# Minibinder substitutions against ABC-three component system middle component 2

The starting design is a 73-residue minibinder that lays its second and third helices against ABC-three component system middle component 2 from Bacillales.

Target sequence, possibly one domain of the protein: MNNFPIFNTPLELGLRCLYLLKVSYPSKCSLDRLILLDYLTIYTKDSKVSCDSLHPEYPLRTIELYGRRETIKKGILLMASRGLITIDCGESGFSYSANFDTDWFLESFSNKYSKKLLEKAALIEASFRELSDIELEEFVDTNIKSWGKEYTNFFPYKDGVL

Starting binder sequence: MKYDLSLLKTKNDGIKLAEFLIDYGEKNGWSEDLIIFAKDIKKVASEGSDKALPYIIIWLEIFFEELEAEENQ

Binder helix 2 follows target residues 104–112, with F37, D40, I41 and V44 gathered around the target's F109. Binder helix 3 sets Y55, I58, W59 and I62 on a largely hydrophobic surface that includes the target's L11, L15, L84, W104 and F105.

All structures and outcomes here are computed predictions of the interface, and none has been checked by experiment. Each mutant carries substitutions in the binder and is compared with the parent sequence, meaning the best design up to that point.

## D33N, I41A and Y55G

With D33N, I41A and Y55G together, predicted affinity decreases. In the parent sequence, D33 rests against the target's K112 and I41 against its F109, while Y55 contacts target L84, W104 and F105 and hydrogen-bonds to D101. The model cannot place the mutant reliably. Losing the tyrosine ring and putting a flexible glycine in a helix is a plausible cause, but the three effects cannot be separated.

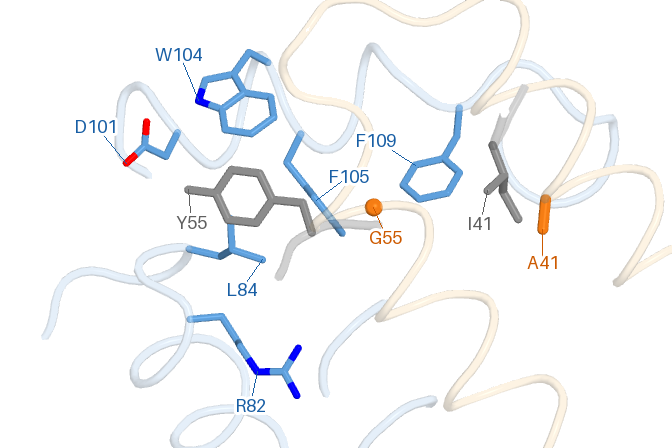
Y55G and I41A, with old side chains in gray and new ones in orange, beside target L84, D101, W104, F105 and F109 in blue. The close-ups each come from a single predicted structure, whose polar contacts are dashed; the discussion ignores those that don't recur across predictions.

## E61K

The E61K mutant scores about level with the parent sequence, which is kept. Glutamate on helix 3 forms a salt bridge with the target's R82, whereas lysine lies against the target's L11. Since reversing the charge makes so little difference, either the salt bridge contributes little or the new contact offsets its loss.

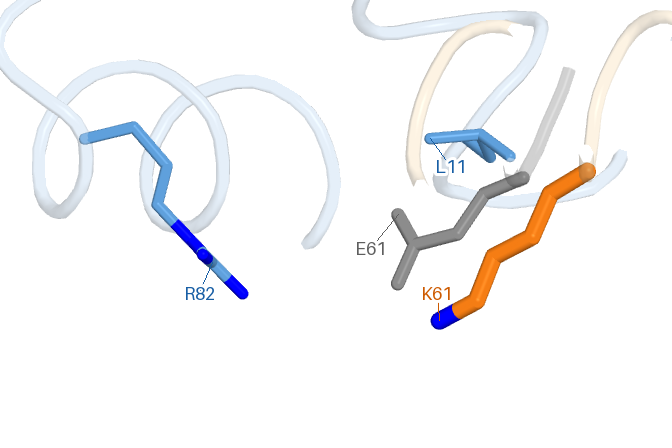
E61K with the target's L11 and R82.

## I58R and W59I

Pairing I58R with W59I makes the design less likely to bind, by the model. Both original helix 3 residues touch the target's F105. I58 also meets target R82, and W59 reaches target L15, L106 and F109 and hydrogen-bonds to the F105 backbone. No dependable bound arrangement emerges for the mutant. A charge on this hydrophobic patch may be costly, as may a shorter, branched replacement for tryptophan.

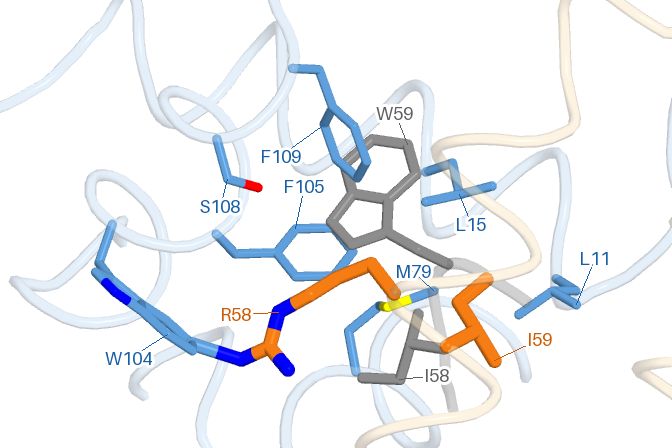
W59I and I58R among target residues including L15, M79, F105 and F109.

## F37Y and E61L

F37Y with E61L gives a predicted loss. In the parent sequence, F37 on helix 2 sits against target F109 and N111, and E61 pairs with target R82. The mutant's position on the target is uncertain. Because E61K gives up the same salt bridge harmlessly, suspicion falls on the added tyrosine hydroxyl, although leucine could have a cost of its own.

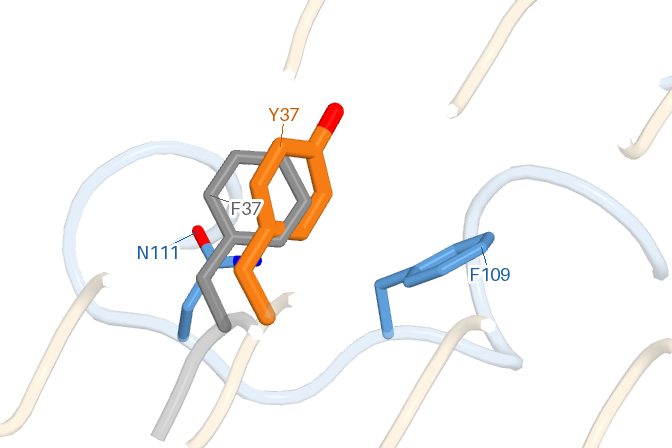
F37Y next to target F109 and N111.

## F37Y and D40I

The mutant combining F37Y and D40I scores below the parent sequence. Both positions originally contact the target's F109, and D40 also hydrogen-bonds to the backbone of target S110. An isoleucine side chain cannot make that bond, which may explain why no convincing complex forms. F37Y appears in this loss and the previous one, but neither isolates it.

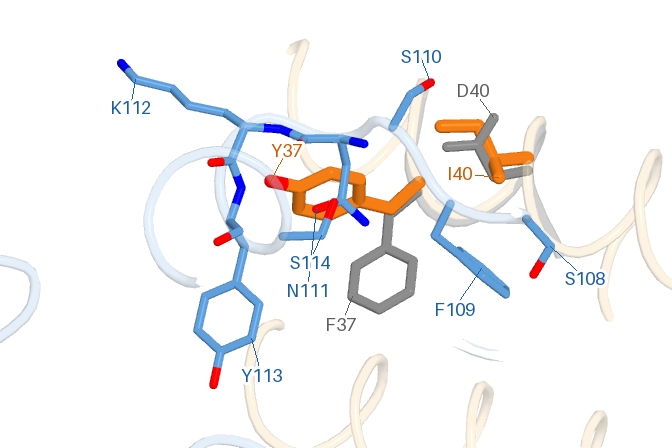
D40I and F37Y, laid onto the parent's pose, along target residues S108 to S114.

## E66H

E66H brings a large predicted gain, and this mutant becomes the parent sequence. Glutamate at this helix 3 position touches only the target's Y113, while histidine contacts both Y113 and F7. A mostly neutral ring probably suits these aromatic neighbours better than a carboxylate does. Contacts also appear elsewhere: binder D33 hydrogen-bonds to the target's Y113 backbone, binder D40 adds a hydrogen bond to target S110, and binder E65 meets target T9.

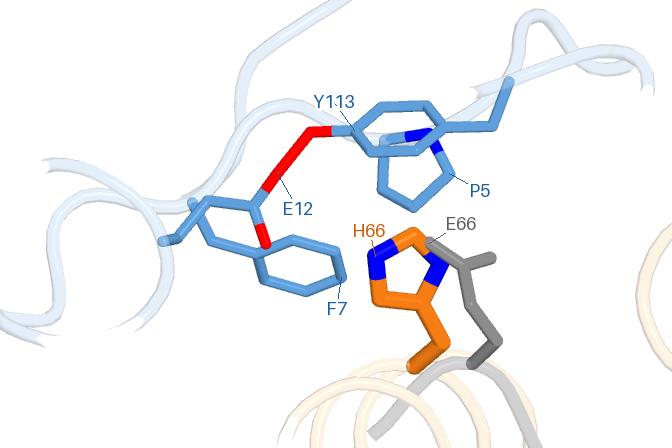
E66H with target P5, F7, E12 and Y113.

## A69G

Predicted affinity decreases with A69G. The alanine, late in helix 3, rests on the target's F7, but glycine only grazes the target's I6. Removing the methyl group likely sacrifices a small hydrophobic contact and may also loosen the helix.

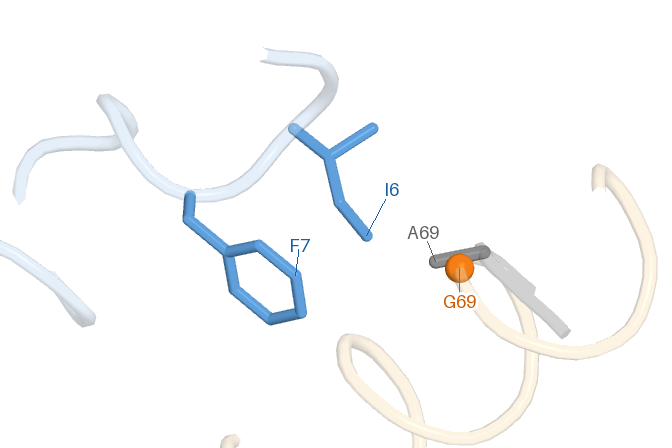
A69G beside the target's I6 and F7.

## D40N, Y55D and A69K

Together, D40N, Y55D and A69K produce a large predicted loss. In the parent sequence, D40 hydrogen-bonds to target S110 and N111, Y55 covers target L84, W104 and F105, and A69 touches target F7. The mutant has no trustworthy placement. Each substitution changes the charge at a different part of the interface, and two put charges against hydrophobic residues, so any of them could contribute.

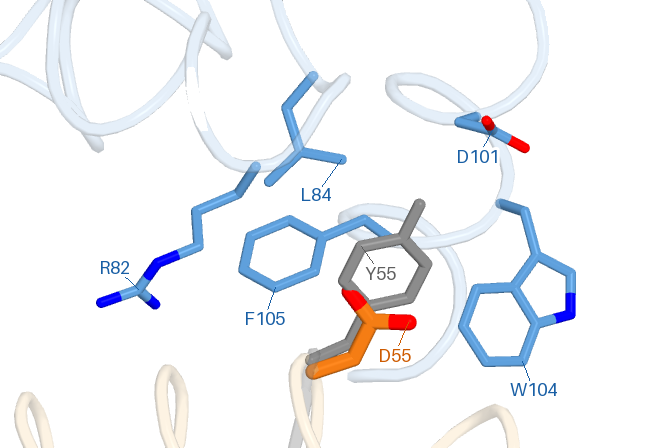
Y55D, superimposed on the parent's pose, with target R82, L84, D101, W104 and F105.

## D40R

D40R alone leaves the design far less likely to bind, by the model. The aspartate lies against target F109 and hydrogen-bonds to the S110 side chain and the backbone of S110 and N111. With arginine, the model finds no reliable complex. A short carboxylate is well suited to accepting bonds from a loop's backbone amides, a role that a long, positive donor is unlikely to fill.

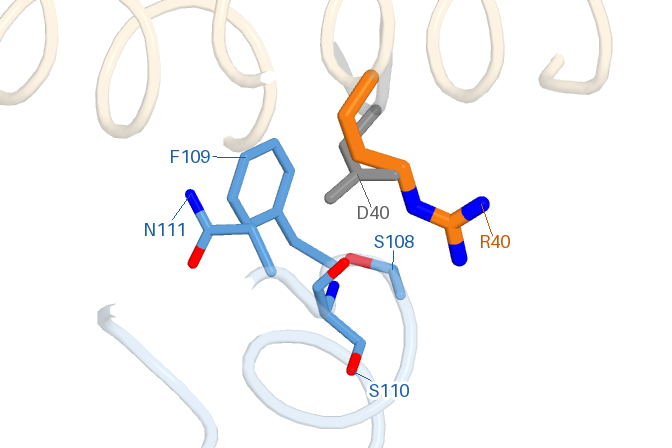
D40R at target residues S108, F109, S110 and N111.

## D40M

The D40M mutant scores far below the parent sequence. Methionine offers no equivalent of the aspartate's hydrogen bonds to target S110 and N111, and the binding mode is again unresolved. As methionine is neutral, the trouble at this position seems to go beyond arginine's charge to the loss of aspartate itself.

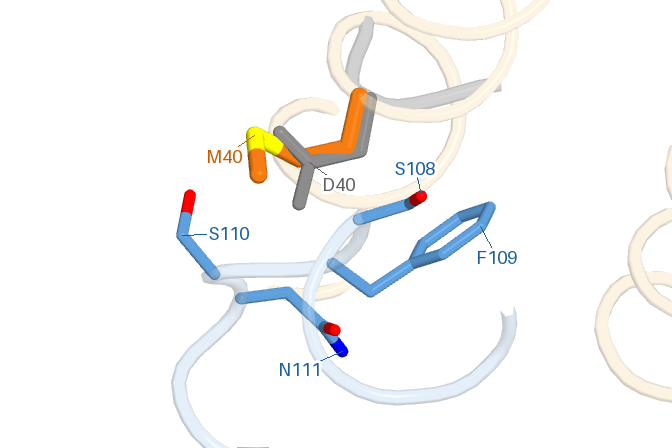
D40M, overlaid on the parent's pose, near target S108 to N111.

## S31D and F37S

Predicted affinity increases with S31D and F37S, and both are carried forward. Binder position 31, in a loop, has no persistent target contact before or after. F37 lies against target F109 and N111, which serine merely brushes. The contacts do not explain the gain, and neither substitution can be credited alone, but a ring at position 37 is evidently dispensable.

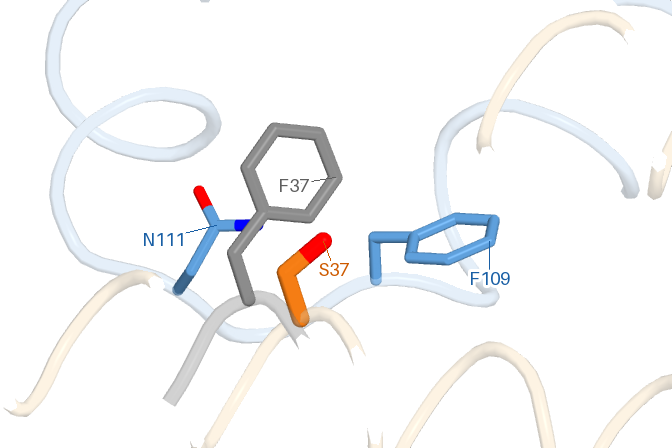
F37S with the target's F109 and N111.

## I58D and E61S

Combining I58D and E61S causes a steep decrease in predicted affinity. I58 covers target M79, R82 and F105, whereas aspartate forms a salt bridge with R82 and touches target L11. E61 rests on that same L11 in this parent sequence, and serine scarcely reaches it.

Elsewhere, binder Y55 loses target D101 and binder E65 loses target T9, while binder S37 gains a hydrogen bond to target N111 and binder P54 meets target R82. The likeliest reading is that the new contacts cannot replace hydrophobic coverage at position 58, though E61S may share the blame.

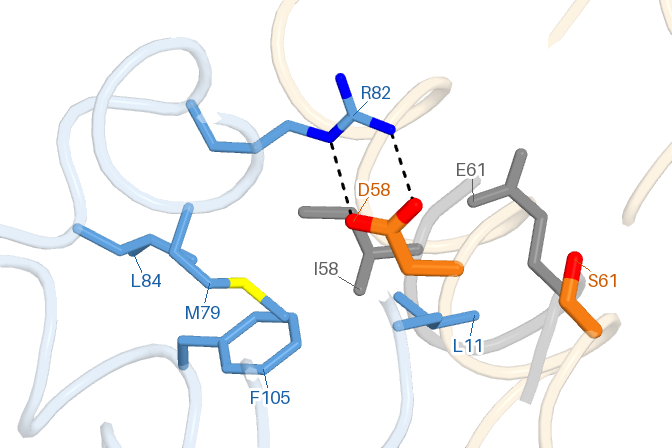
I58D and E61S with target L11, M79, R82, L84 and F105.

## W59M

W59M scores above the parent sequence and takes its place. Tryptophan contacts target L15, F105 and F109, and methionine keeps F105 and F109. Nearby, binder D40 gains contact with target S108 as binder I41 leaves F109. A flexible hydrophobic side chain may let the helices settle more comfortably. The earlier loss with W59I and I58R therefore probably reflects the arginine or isoleucine's branched shape more than a need for tryptophan.

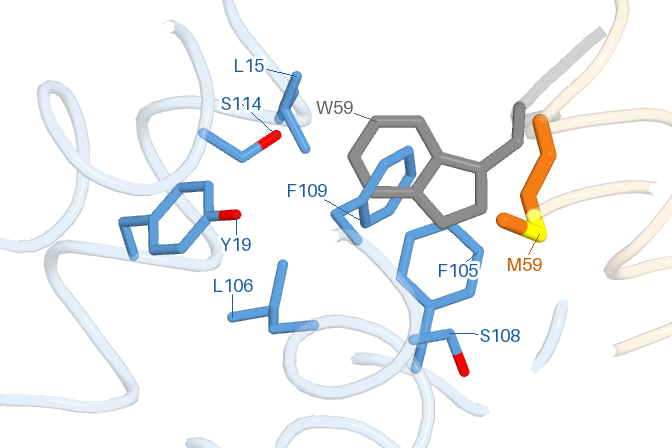
W59M amid target residues including L15, F105, L106 and F109.

## V44F, E68Y and E70W

With V44F, E68Y and E70W, the design is more likely to bind, by the model, and all three enter the parent sequence. On helix 2, valine hardly reaches target W104 and S108, while phenylalanine lies against both. On helix 3, neither glutamate has a lasting contact, but Y68 meets target F7 and L162, and W70 meets target F4.

Binder D31 and A69 also pick up target F4, and binder E65 reaches target L162. The aromatic side chains appear to extend hydrophobic coverage at both ends of the interface, though their individual shares are unknown.

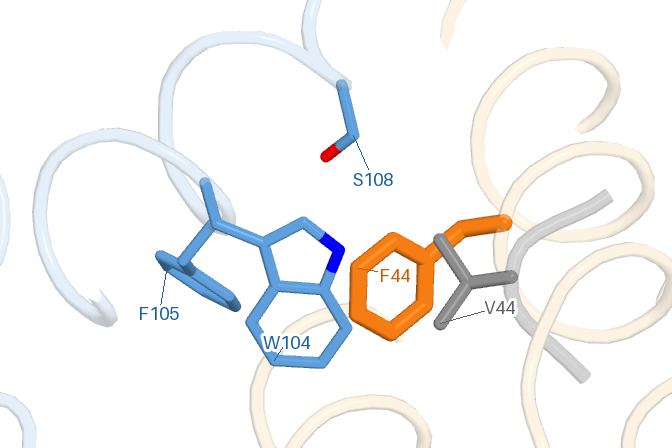
V44F beside target W104, F105 and S108.

## D40F

A large predicted loss follows from D40F. The aspartate fits against target S108, F109 and S110 while hydrogen-bonding to S110 and N111, and the mutant cannot be positioned with any certainty. Even beside the target's aromatic F109, a bulky ring seems no substitute for those polar bonds, in keeping with the other replacements here.

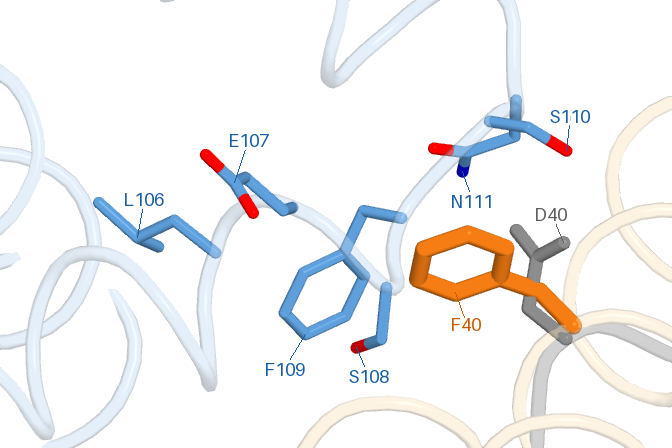
D40F, placed on the parent's pose, with target residues L106 to N111.

## E61Y

E61Y lowers predicted affinity. Glutamate and tyrosine each make only glancing contact with the target's L11. Binder Y55 gains contact with target R82, but binder E65 loses target L162 and binder A69 loses target F4. The local contacts offer little explanation, although the ring may shift helix 3 at the expense of its far end.

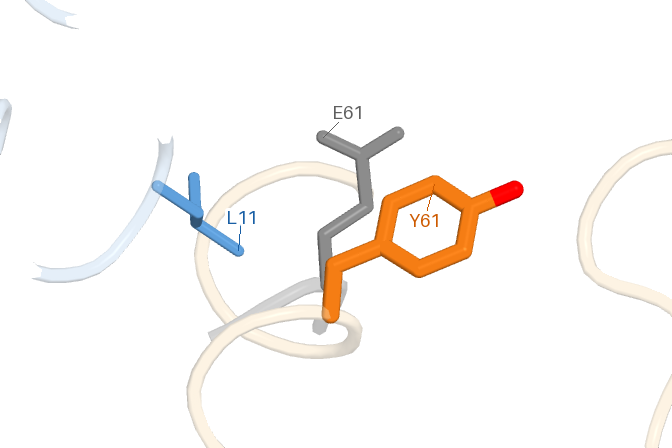
E61Y near the target's L11.

## Q73Y

Q73Y leaves predicted affinity essentially unchanged and is not carried forward. The binder's terminal glutamine touches target F4, and tyrosine touches both F4 and P5. An extra contact at a presumably mobile chain end may be worth little.

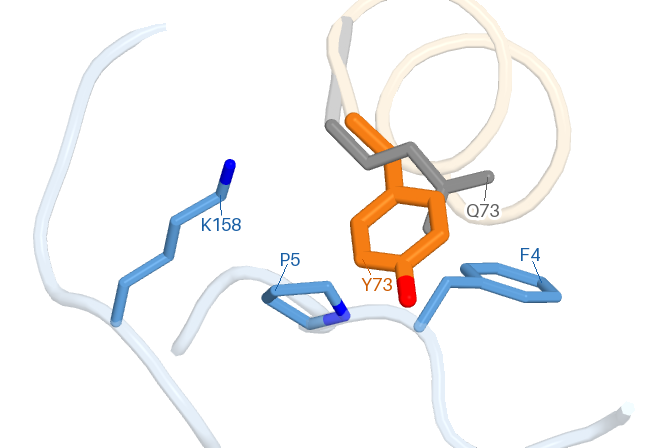
Q73Y with target F4, P5 and K158.

## A69K

On its own, A69K scores below the parent sequence. Alanine sits against target F4 and F7, while lysine retains only F7. Binder D31 also loses target F4, binder E65 loses target L162, and binder H66 loses target I6. A long, charged side chain probably pushes these surfaces apart. Taken with A69G, this suggests a space that suits a methyl group.

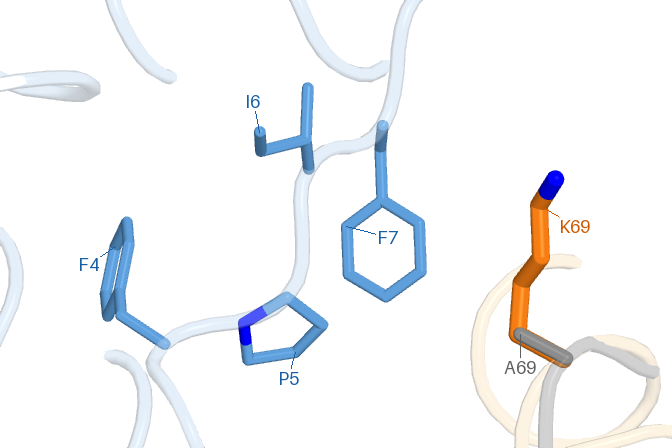
A69K alongside target F4, P5, I6 and F7.

## The best design

The best design carries S31D, F37S, V44F, W59M, H66 from E66H, E68Y and E70W. By the model, it is far more likely to bind than the starting design, and its interface is predicted with confidence.

Final binder sequence: MKYDLSLLKTKNDGIKLAEFLIDYGEKNGWDEDLIISAKDIKKFASEGSDKALPYIIIMLEIFFEHLYAWENQ

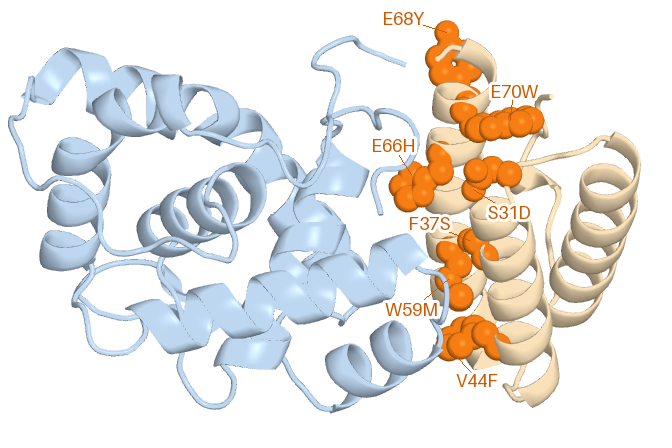
The whole final complex, with the target in pale blue, the binder in pale orange and side chains that differ from the start as orange spheres.

## What this target wants from a binder

On helix 2, the predictions favor aspartate at position 40, hydrogen-bonded to the target's S110–N111 loop. Arginine, methionine and phenylalanine each bring a large predicted loss there. Binder D33 continues this polar attachment along the backbone of target K112 and Y113.

In the centre, they favor hydrophobic side chains: binder Y55, I58, M59 and I62 cover the surface around target L11, L15, M79, L84 and F105. Methionine is preferred to tryptophan at 59. Every mutant with a charge at 55 or 58 fares worse, although each carries other substitutions too.

Toward the end of helix 3, the predictions favor histidine at 66, which in the final complex contacts target I6 and Y113 and hydrogen-bonds to E12, and alanine at 69 against target F4 and F7. Aromatic residues at binder positions 44, 68 and 70 help as a group, but tyrosine adds nothing clear at 73 and is a predicted loss at 61. The changes to avoid are replacing the binder's D40, putting charge into the hydrophobic centre, and exchanging its A69 for glycine or a long, charged side chain.